# Minibinder mutations against ribosomal protein uS15

Target, small ribosomal subunit protein uS15 from Prochlorococcus marinus subsp. pastoris: MTLDTAEKQKLIESHQVHATDTGSVEVQVAMLSERISKLSDHLQGNIHDYASRQGLLKMIGKRKRLLSYIKGKNPQNYQDLIKKIGIRG

Starting binder, 89 residues: GEEDEEDDEAFDKAIKQLRKRMKGKIAEAKANPKGKEAAKNFTDEEVDEVFDEFEEDRKNGNKEEGAEDYKDLKLLVDIAAKALKEILQ

This is the structural model for those sequences.
Amino acid sequence: MTLDTAEKQKLIESHQVHATDTGSVEVQVAMLSERISKLSDHLQGNIHDYASRQGLLKMIGKRKRLLSYIKGKNPQNYQDLIKKIGIRG
Amino acid sequence: GEEDEEDDEAFDKAIKQLRKRMKGKIAEAKANPKGKEAAKNFTDEEVDEVFDEFEEDRKNGNKEEGAEDYKDLKLLVDIAAKALKEILQ
Repeated sequence: MTLDTAEKQKLIESHQVHATDTGSVEVQVAMLSERISKLSDHLQGNIHDYASRQGLLKMIGKRKRLLSYIKGKNPQNYQDLIKKIGIRG
Repeated sequence: GEEDEEDDEAFDKAIKQLRKRMKGKIAEAKANPKGKEAAKNFTDEEVDEVFDEFEEDRKNGNKEEGAEDYKDLKLLVDIAAKALKEILQ
């Protein structure tokens, strides 16, 4: 009768997985960067997939917002993130 | 660094030119009956929202990312241009 793994995960997620939480935001930026790259490749062969093109537009804008947020909250984390991802430079 | 102010102005100009190019591609697509579907998800408003995000961030002092900002926005413009080229063929 102890807290199960799912209950502990929910508690952790309520602390970490948050749209404005910098830890979760760094993960989102890394995932967005991967998705942007793959979606760009997809669109090279599927140029008429206009829904995916709109998704790319939105992901690039969202990544910019998240990067600006991280930089304002924790400049060191921002610098570490852009070096780790390698998408800028 | 600090002596890169002319590069900052060059990136500001280049980003503004990318916006103009994107809007031109949208207008060109709208002028062709087969292009209206392609232009549906790249409205002037959606383009302005994303470009405004990038330009506002640079105005707030985040100018060291000019090359990366240009690369992100150019990706969107290139995809739109390729889609229009295929529609017109």

The site was mostly helical. On the target, I36, L43, I47, L56, L57 and I60 offered nonpolar surface, bordered by Y50, Y78 and the basic R53, K58, R63, K64, R65, K71 and R88. The binder met it with helices 2 to 4 and their loops. All structures and binding effects here were computed, not measured, and may be mistaken.

## A80Q

A80Q — predicted call: no difference. In helix 4, the binder's A80 only grazed target R53. Glutamine lay more fully against that arginine, but binder I79 lost its own contact with it, so the changes may have cancelled. The starting design remained the running best.

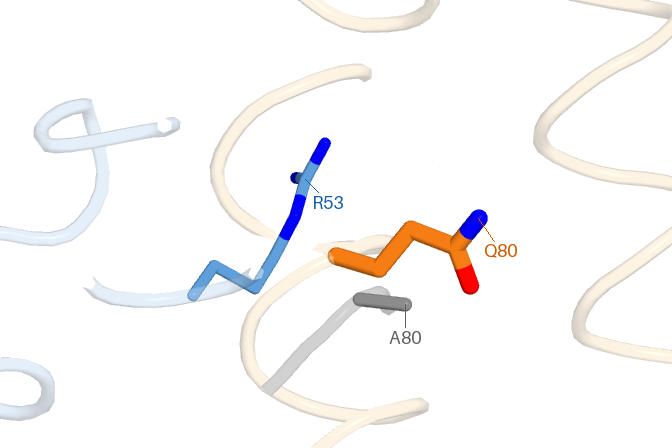
A80Q beside target R53, with the old side chain gray, the new one orange and target residues blue. These views use one predicted model apiece and draw its polar contacts as dashes; a bond that most other predictions lack is treated as absent in the text.

## A38S and K82D

The predicted interaction between the target and the A38S/K82D candidate suffered. In binder helix 2, serine kept alanine's contact with target Y50 but lost the backbone hydrogen bond to R53. In helix 4, lysine had rested on target I47 and hydrogen-bonded to the Q44 backbone, whereas the short aspartate hardly reached I47. Either loss could have mattered, and neither mutation was kept.

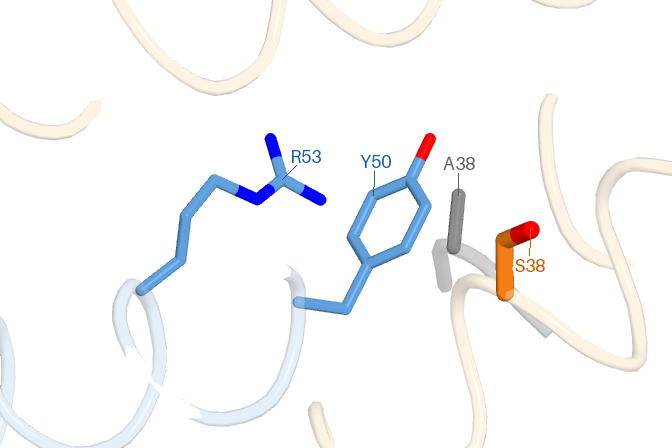
A38S with target Y50 and R53.

## I79V

Change: I79V. Predicted effect on the binder's hold: neither tighter nor looser. This helix 4 isoleucine touched target L43 and R53, while valine touched L43 and I47. The smaller branched side chain apparently served the nonpolar patch equally well. The running best stood.

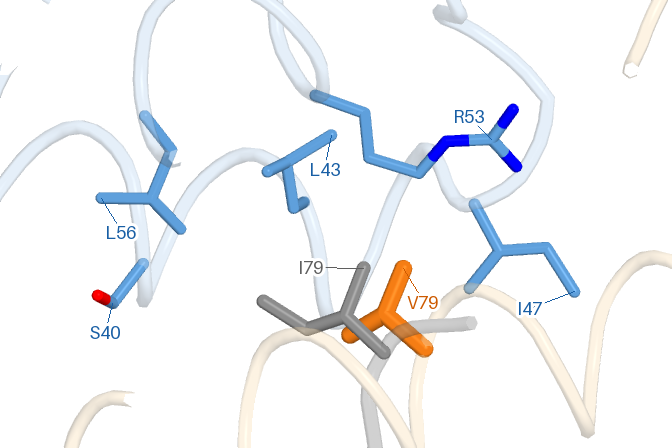
I79V among target S40, L43, I47, R53 and L56.

## E53L and D72V

E53L with D72V — predicted call: better. In binder helix 3, leucine kept glutamate's contact with target R65 and added G61. In helix 4, valine gave up aspartate's salt bridges to target R63 and R88 and settled against I60. Nonpolar packing plausibly outweighed the lost charge pairs, though this candidate alone could not divide the credit. Both mutations entered the running best.

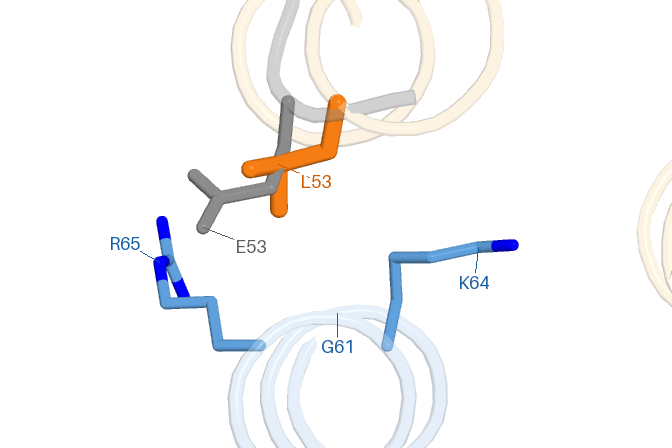
E53L with target G61, K64 and R65.

## L53I and A80S

The modelled interaction between the target and the L53I/A80S candidate was unaffected. Isoleucine at binder position 53 stayed against target R65 and exchanged G61 for K64. Serine at 80 touched target R53, as alanine did in the running best. Both were modest changes that preserved similar contacts, and neither was carried forward.

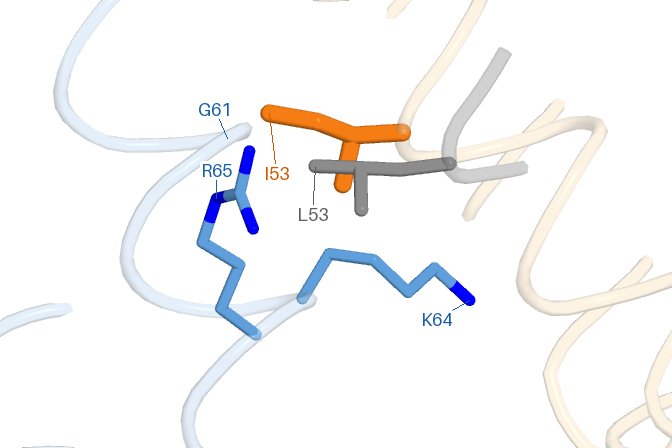
L53I with target G61, K64 and R65.

## N62E

Change: N62E. Expected effect on the binder's hold: looser. This binder loop asparagine hydrogen-bonded to target K71 and Y78. Glutamate kept the Y78 bond and formed a salt bridge with K71, while binder F42 lost contact with target Q54. The local contacts did not explain the decline, and N62 stayed.

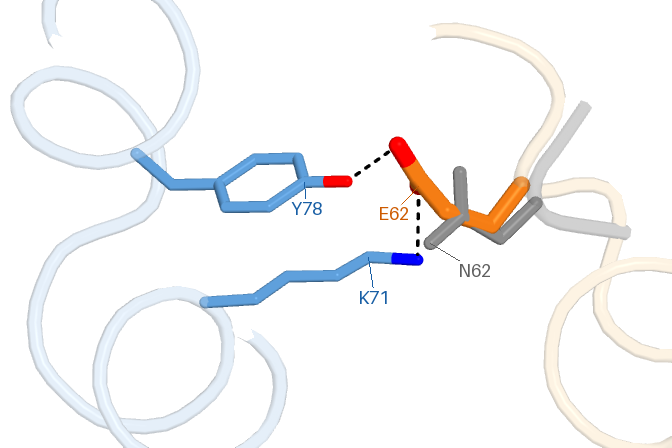
N62E with target K71 and Y78.

## L75N

L75N — predicted call: no difference. In binder helix 4, leucine lay against target S40 and Q44, and asparagine hydrogen-bonded to the same pair. Because both partners are polar, hydrogen bonding could probably stand in for packing here. The running best kept leucine.

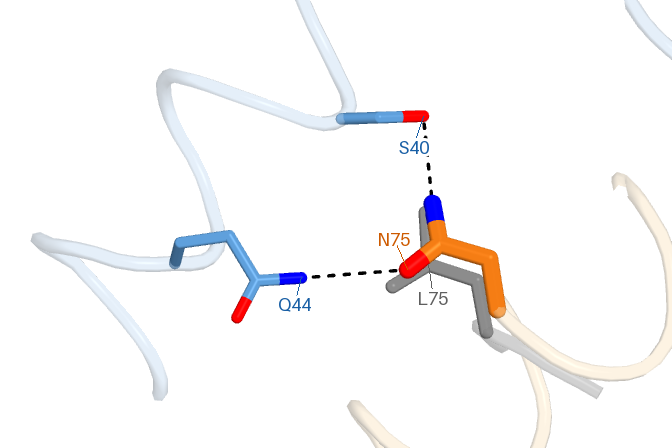
L75N with target S40 and Q44.

## E64D

The predicted interaction between the target and the E64D candidate was unaffected. The shorter acid in binder helix 4 lost the salt bridge to target K71, kept the Q79 hydrogen bond and the I82 contact, and gained a backbone-to-backbone hydrogen bond with G89. The K71 bridge thus seemed replaceable. The mutation was not adopted.

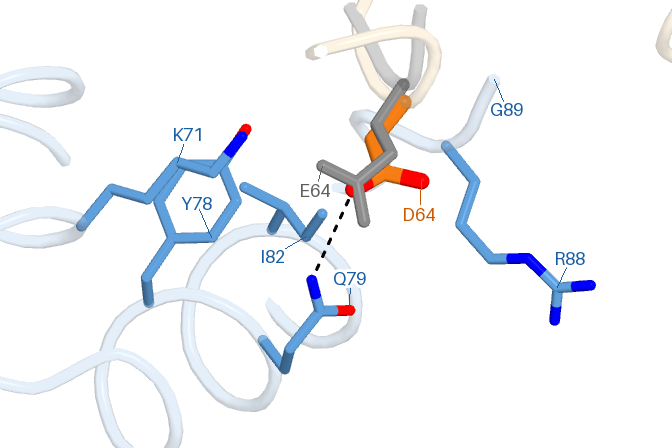
E64D with target K71, Y78, Q79, I82, R88 and G89.

## A80Q with L53 and V72 in place

Change: A80Q. Predicted effect on the binder's hold: tighter. Glutamine only brushed target R53, which alanine had rested against. Elsewhere, binder L76 gained contact with target R53, binder I79 with target Q44 and binder D69 with target K64, while binder F54 left target I60 and K64.

The same mutation had made no difference in the starting design, so the benefit may have come from a background-dependent shift in how helix 4 sat. Q80 joined the running best.

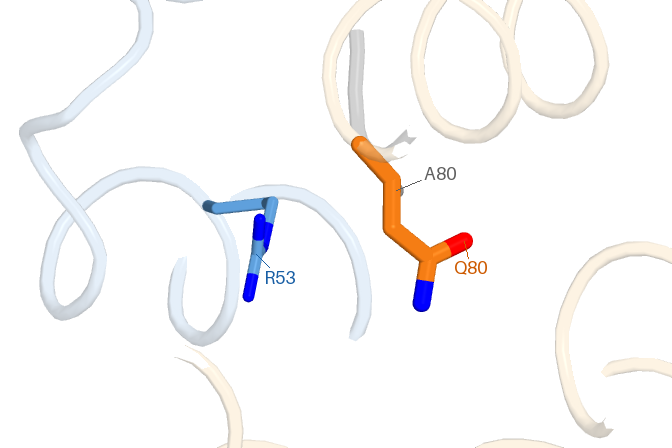
A80Q beside target R53.

## G66T

G66T — predicted call: much worse. This helix 4 glycine had no steady contact with the target, and threonine scarcely reached target K64. Meanwhile, binder E64 lost target I82 and binder E86 lost target I47. A branched side chain where there had been none may have disturbed the placement of the helix. G66 was retained.

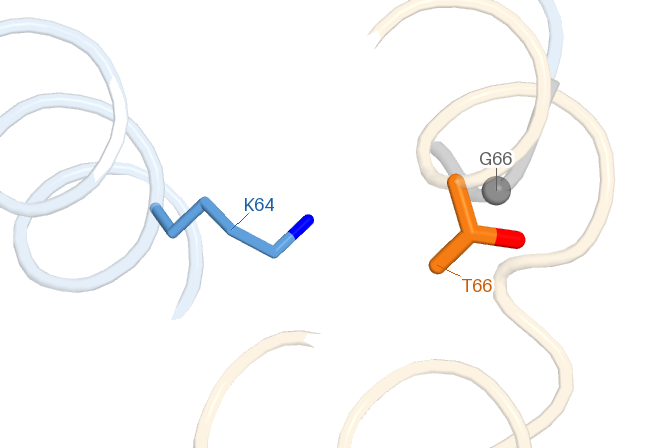
G66T near target K64.

## V72D

The computed interaction between the target and the V72D candidate suffered greatly. In the running best, binder V72 nestled among target I36, L56 and I60. Aspartate regained a salt bridge to R63 but lost L56 and left a charge against I36 and I60, where shedding its water would probably be costly.

This reversal isolated position 72 and suggested that valine had contributed to the earlier paired gain. V72 stayed.

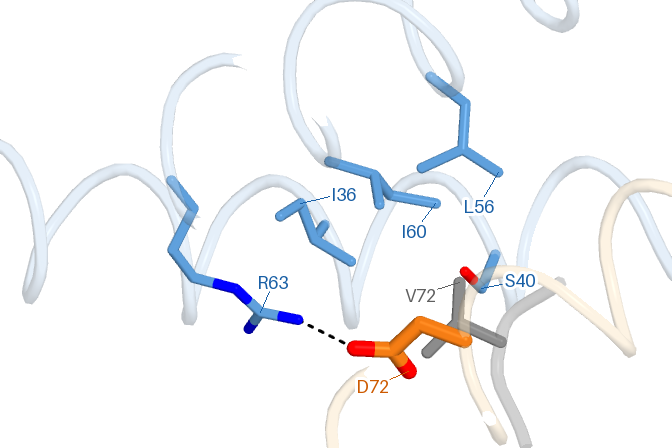
V72D among target I36, S40, L56, I60 and R63.

## E37K

Change: E37K. Predicted effect on the binder's hold: neither tighter nor looser. Glutamate and lysine in binder helix 2 both leaned on target Y50, and no other contacts changed. The contact probably depended on the side chain's carbon stem more than on its charge. The running best was unchanged.

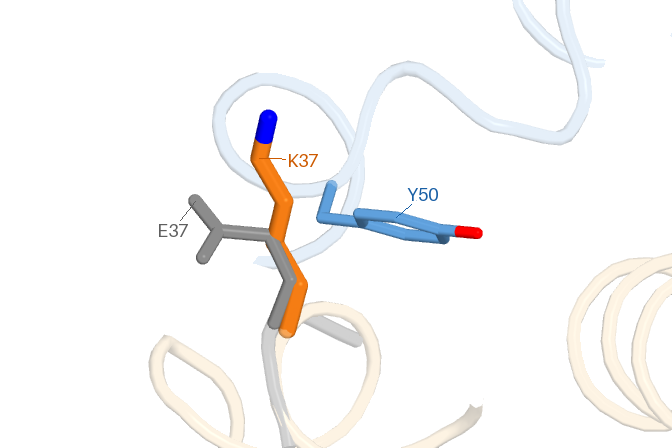
E37K beside target Y50.

## E46Q

E46Q — predicted call: better. In binder helix 3, glutamate had hydrogen-bonded to target Q54 and formed a salt bridge with K58. Glutamine made only glancing contact with Q54, L57 and K58. A neutral amide may be easier to accommodate beside a leucine, but the contacts themselves offered no explanation for the gain. Q46 was carried into the running best.

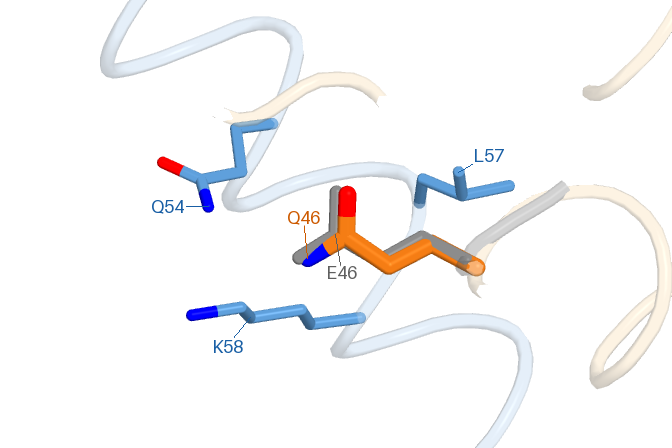
E46Q with target Q54, L57 and K58.

## D69V

The predicted interaction between the target and the D69V candidate suffered. In binder helix 4, aspartate lay against target K64 and formed a salt bridge with it. Valine found no steady partner. Unlike position 72, this position apparently offered no nonpolar surface to repay the lost charge pair. D69 was kept.

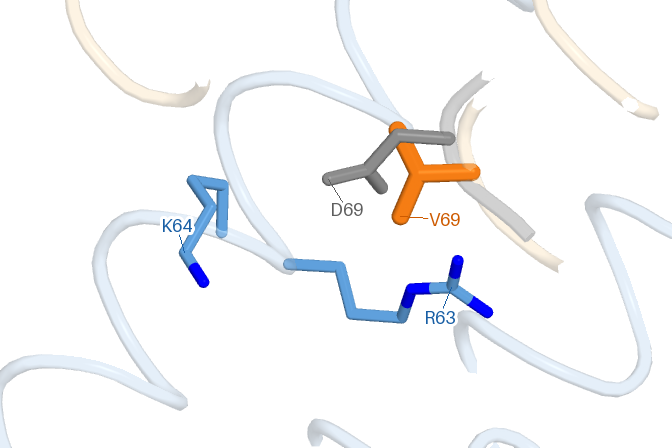
D69V near target R63 and K64.

## N41Y and E65M

Change: N41Y with E65M. Expected effect on the binder's hold: much looser. Tyrosine in the binder loop kept the backbone hydrogen bond to target Q54 and added contacts with Y50 and A51. In helix 4, glutamate had formed a salt bridge with target K64, hydrogen-bonded to Y78 and touched L67 and I87. Methionine instead lay among target I82, I85 and I87.

Losing those polar links was a plausible cause, but the tyrosine could also have contributed. Both mutations were dropped.

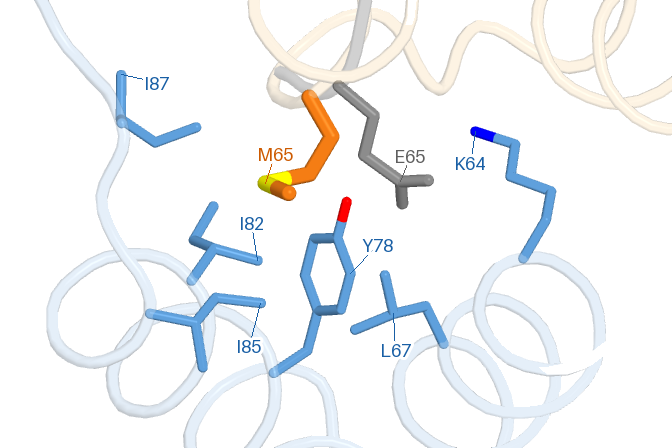
E65M with target K64, L67, Y78, I82, I85 and I87.

## E64V and D69E

E64V with D69E — predicted call: much worse. Binder E64 had rested against target Y78 and I82, but valine made no steady contact. Glutamate at binder position 69 preserved the salt bridge to target K64 without aspartate's close packing. Side-chain length may have mattered at either position, and the pair could not tell them apart. Neither was kept.

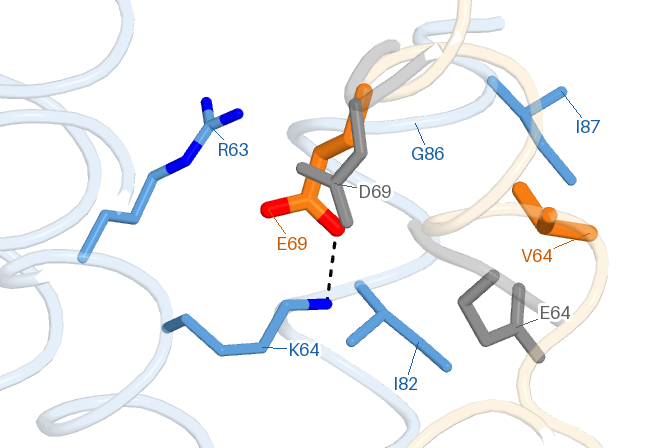
E64V and D69E with target R63, K64, I82, G86 and I87, the old binder laid onto the new pose.

## Q80E

The modelled interaction between the target and the Q80E candidate suffered greatly. Glutamate turned the binder's light contact with target R53 into a salt bridge. At the same time, binder A38 lost its backbone hydrogen bond to that arginine, and binder E37 lost target Y50. The new charge may have drawn R53 away from helix 2, something the neutral residues tried here would be less likely to do. Q80 remained.

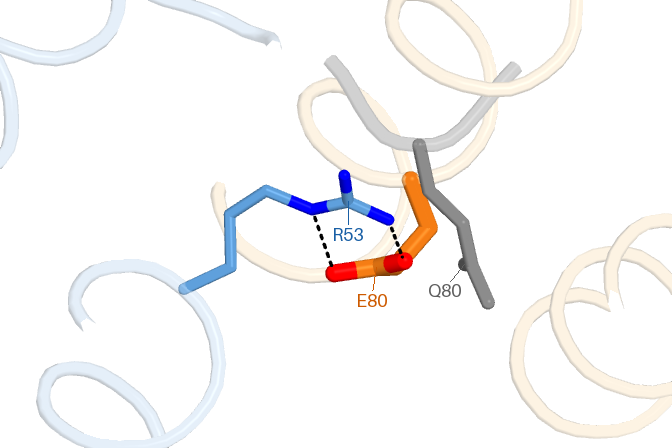
Q80E beside target R53.

## E65R and A83R

Change: E65R with A83R. Predicted effect on the binder's hold: much looser. The candidate could not be placed reliably on the target, so its contacts were unknown. Binder E65 had paired with target K64, and binder A83 had sat against target I47. Arginine could have brought charge repulsion to the first spot and crowding to the second, but neither effect was isolated. The running best stood.

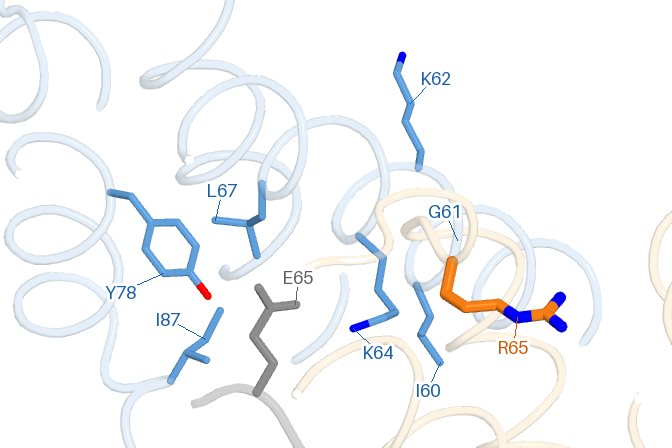
E65R with target K64, L67, Y78 and I87, the candidate laid onto the earlier design's pose.

## Final design

The best design overall carried E46Q, E53L, D72V and A80Q. It was predicted to bind far better than the starting design, with a confidently modelled interface.

Final sequence: GEEDEEDDEAFDKAIKQLRKRMKGKIAEAKANPKGKEAAKNFTDEQVDEVFDLFEEDRKNGNKEEGAEDYKVLKLLVDIQAKALKEILQ

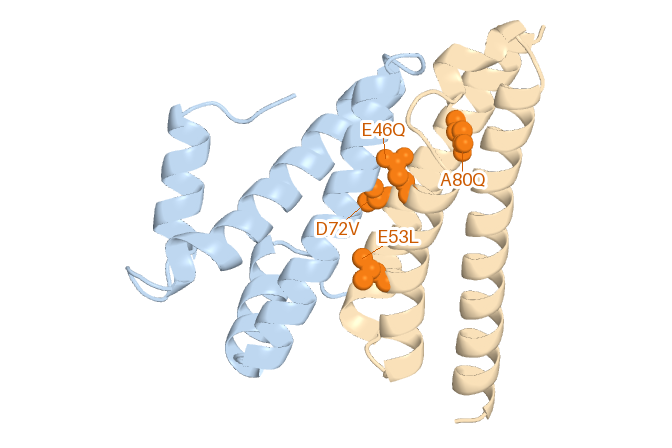
The final complex, with the target pale blue, the binder pale orange and the side chains that differ from the start as orange spheres.

## What the predictions favored against uS15

The predictions favored a nonpolar face on binder helix 4. Its V72, L73, L76, I79 and A83 covered target I36, L43, I47, L56, L57 and I60, with binder F42 and V50 adding cover over target L57. Position 72 gave the clearest lesson, with valine strongly preferred to aspartate. Binder L53 lay against target G61, K64 and R65, though its own contribution was never isolated.

Beside this face, acidic binder residues D57, E65 and D69 surrounded target K64. The predictions supported keeping D69 and, less directly, E65 and the neighboring E64, whose damaging replacements all came in pairs. They also favored glycine over threonine at binder position 66, and neutral amides at 46, 62 and 80. Lysine at binder position 37, asparagine at 75 and valine at 79 were each tolerated.

The main thing to avoid was adding acids simply because the site was basic. Acids at binder positions 46, 62, 72 and 80 all formed salt bridges, yet each was predicted to bind less well than a neutral residue in the same place.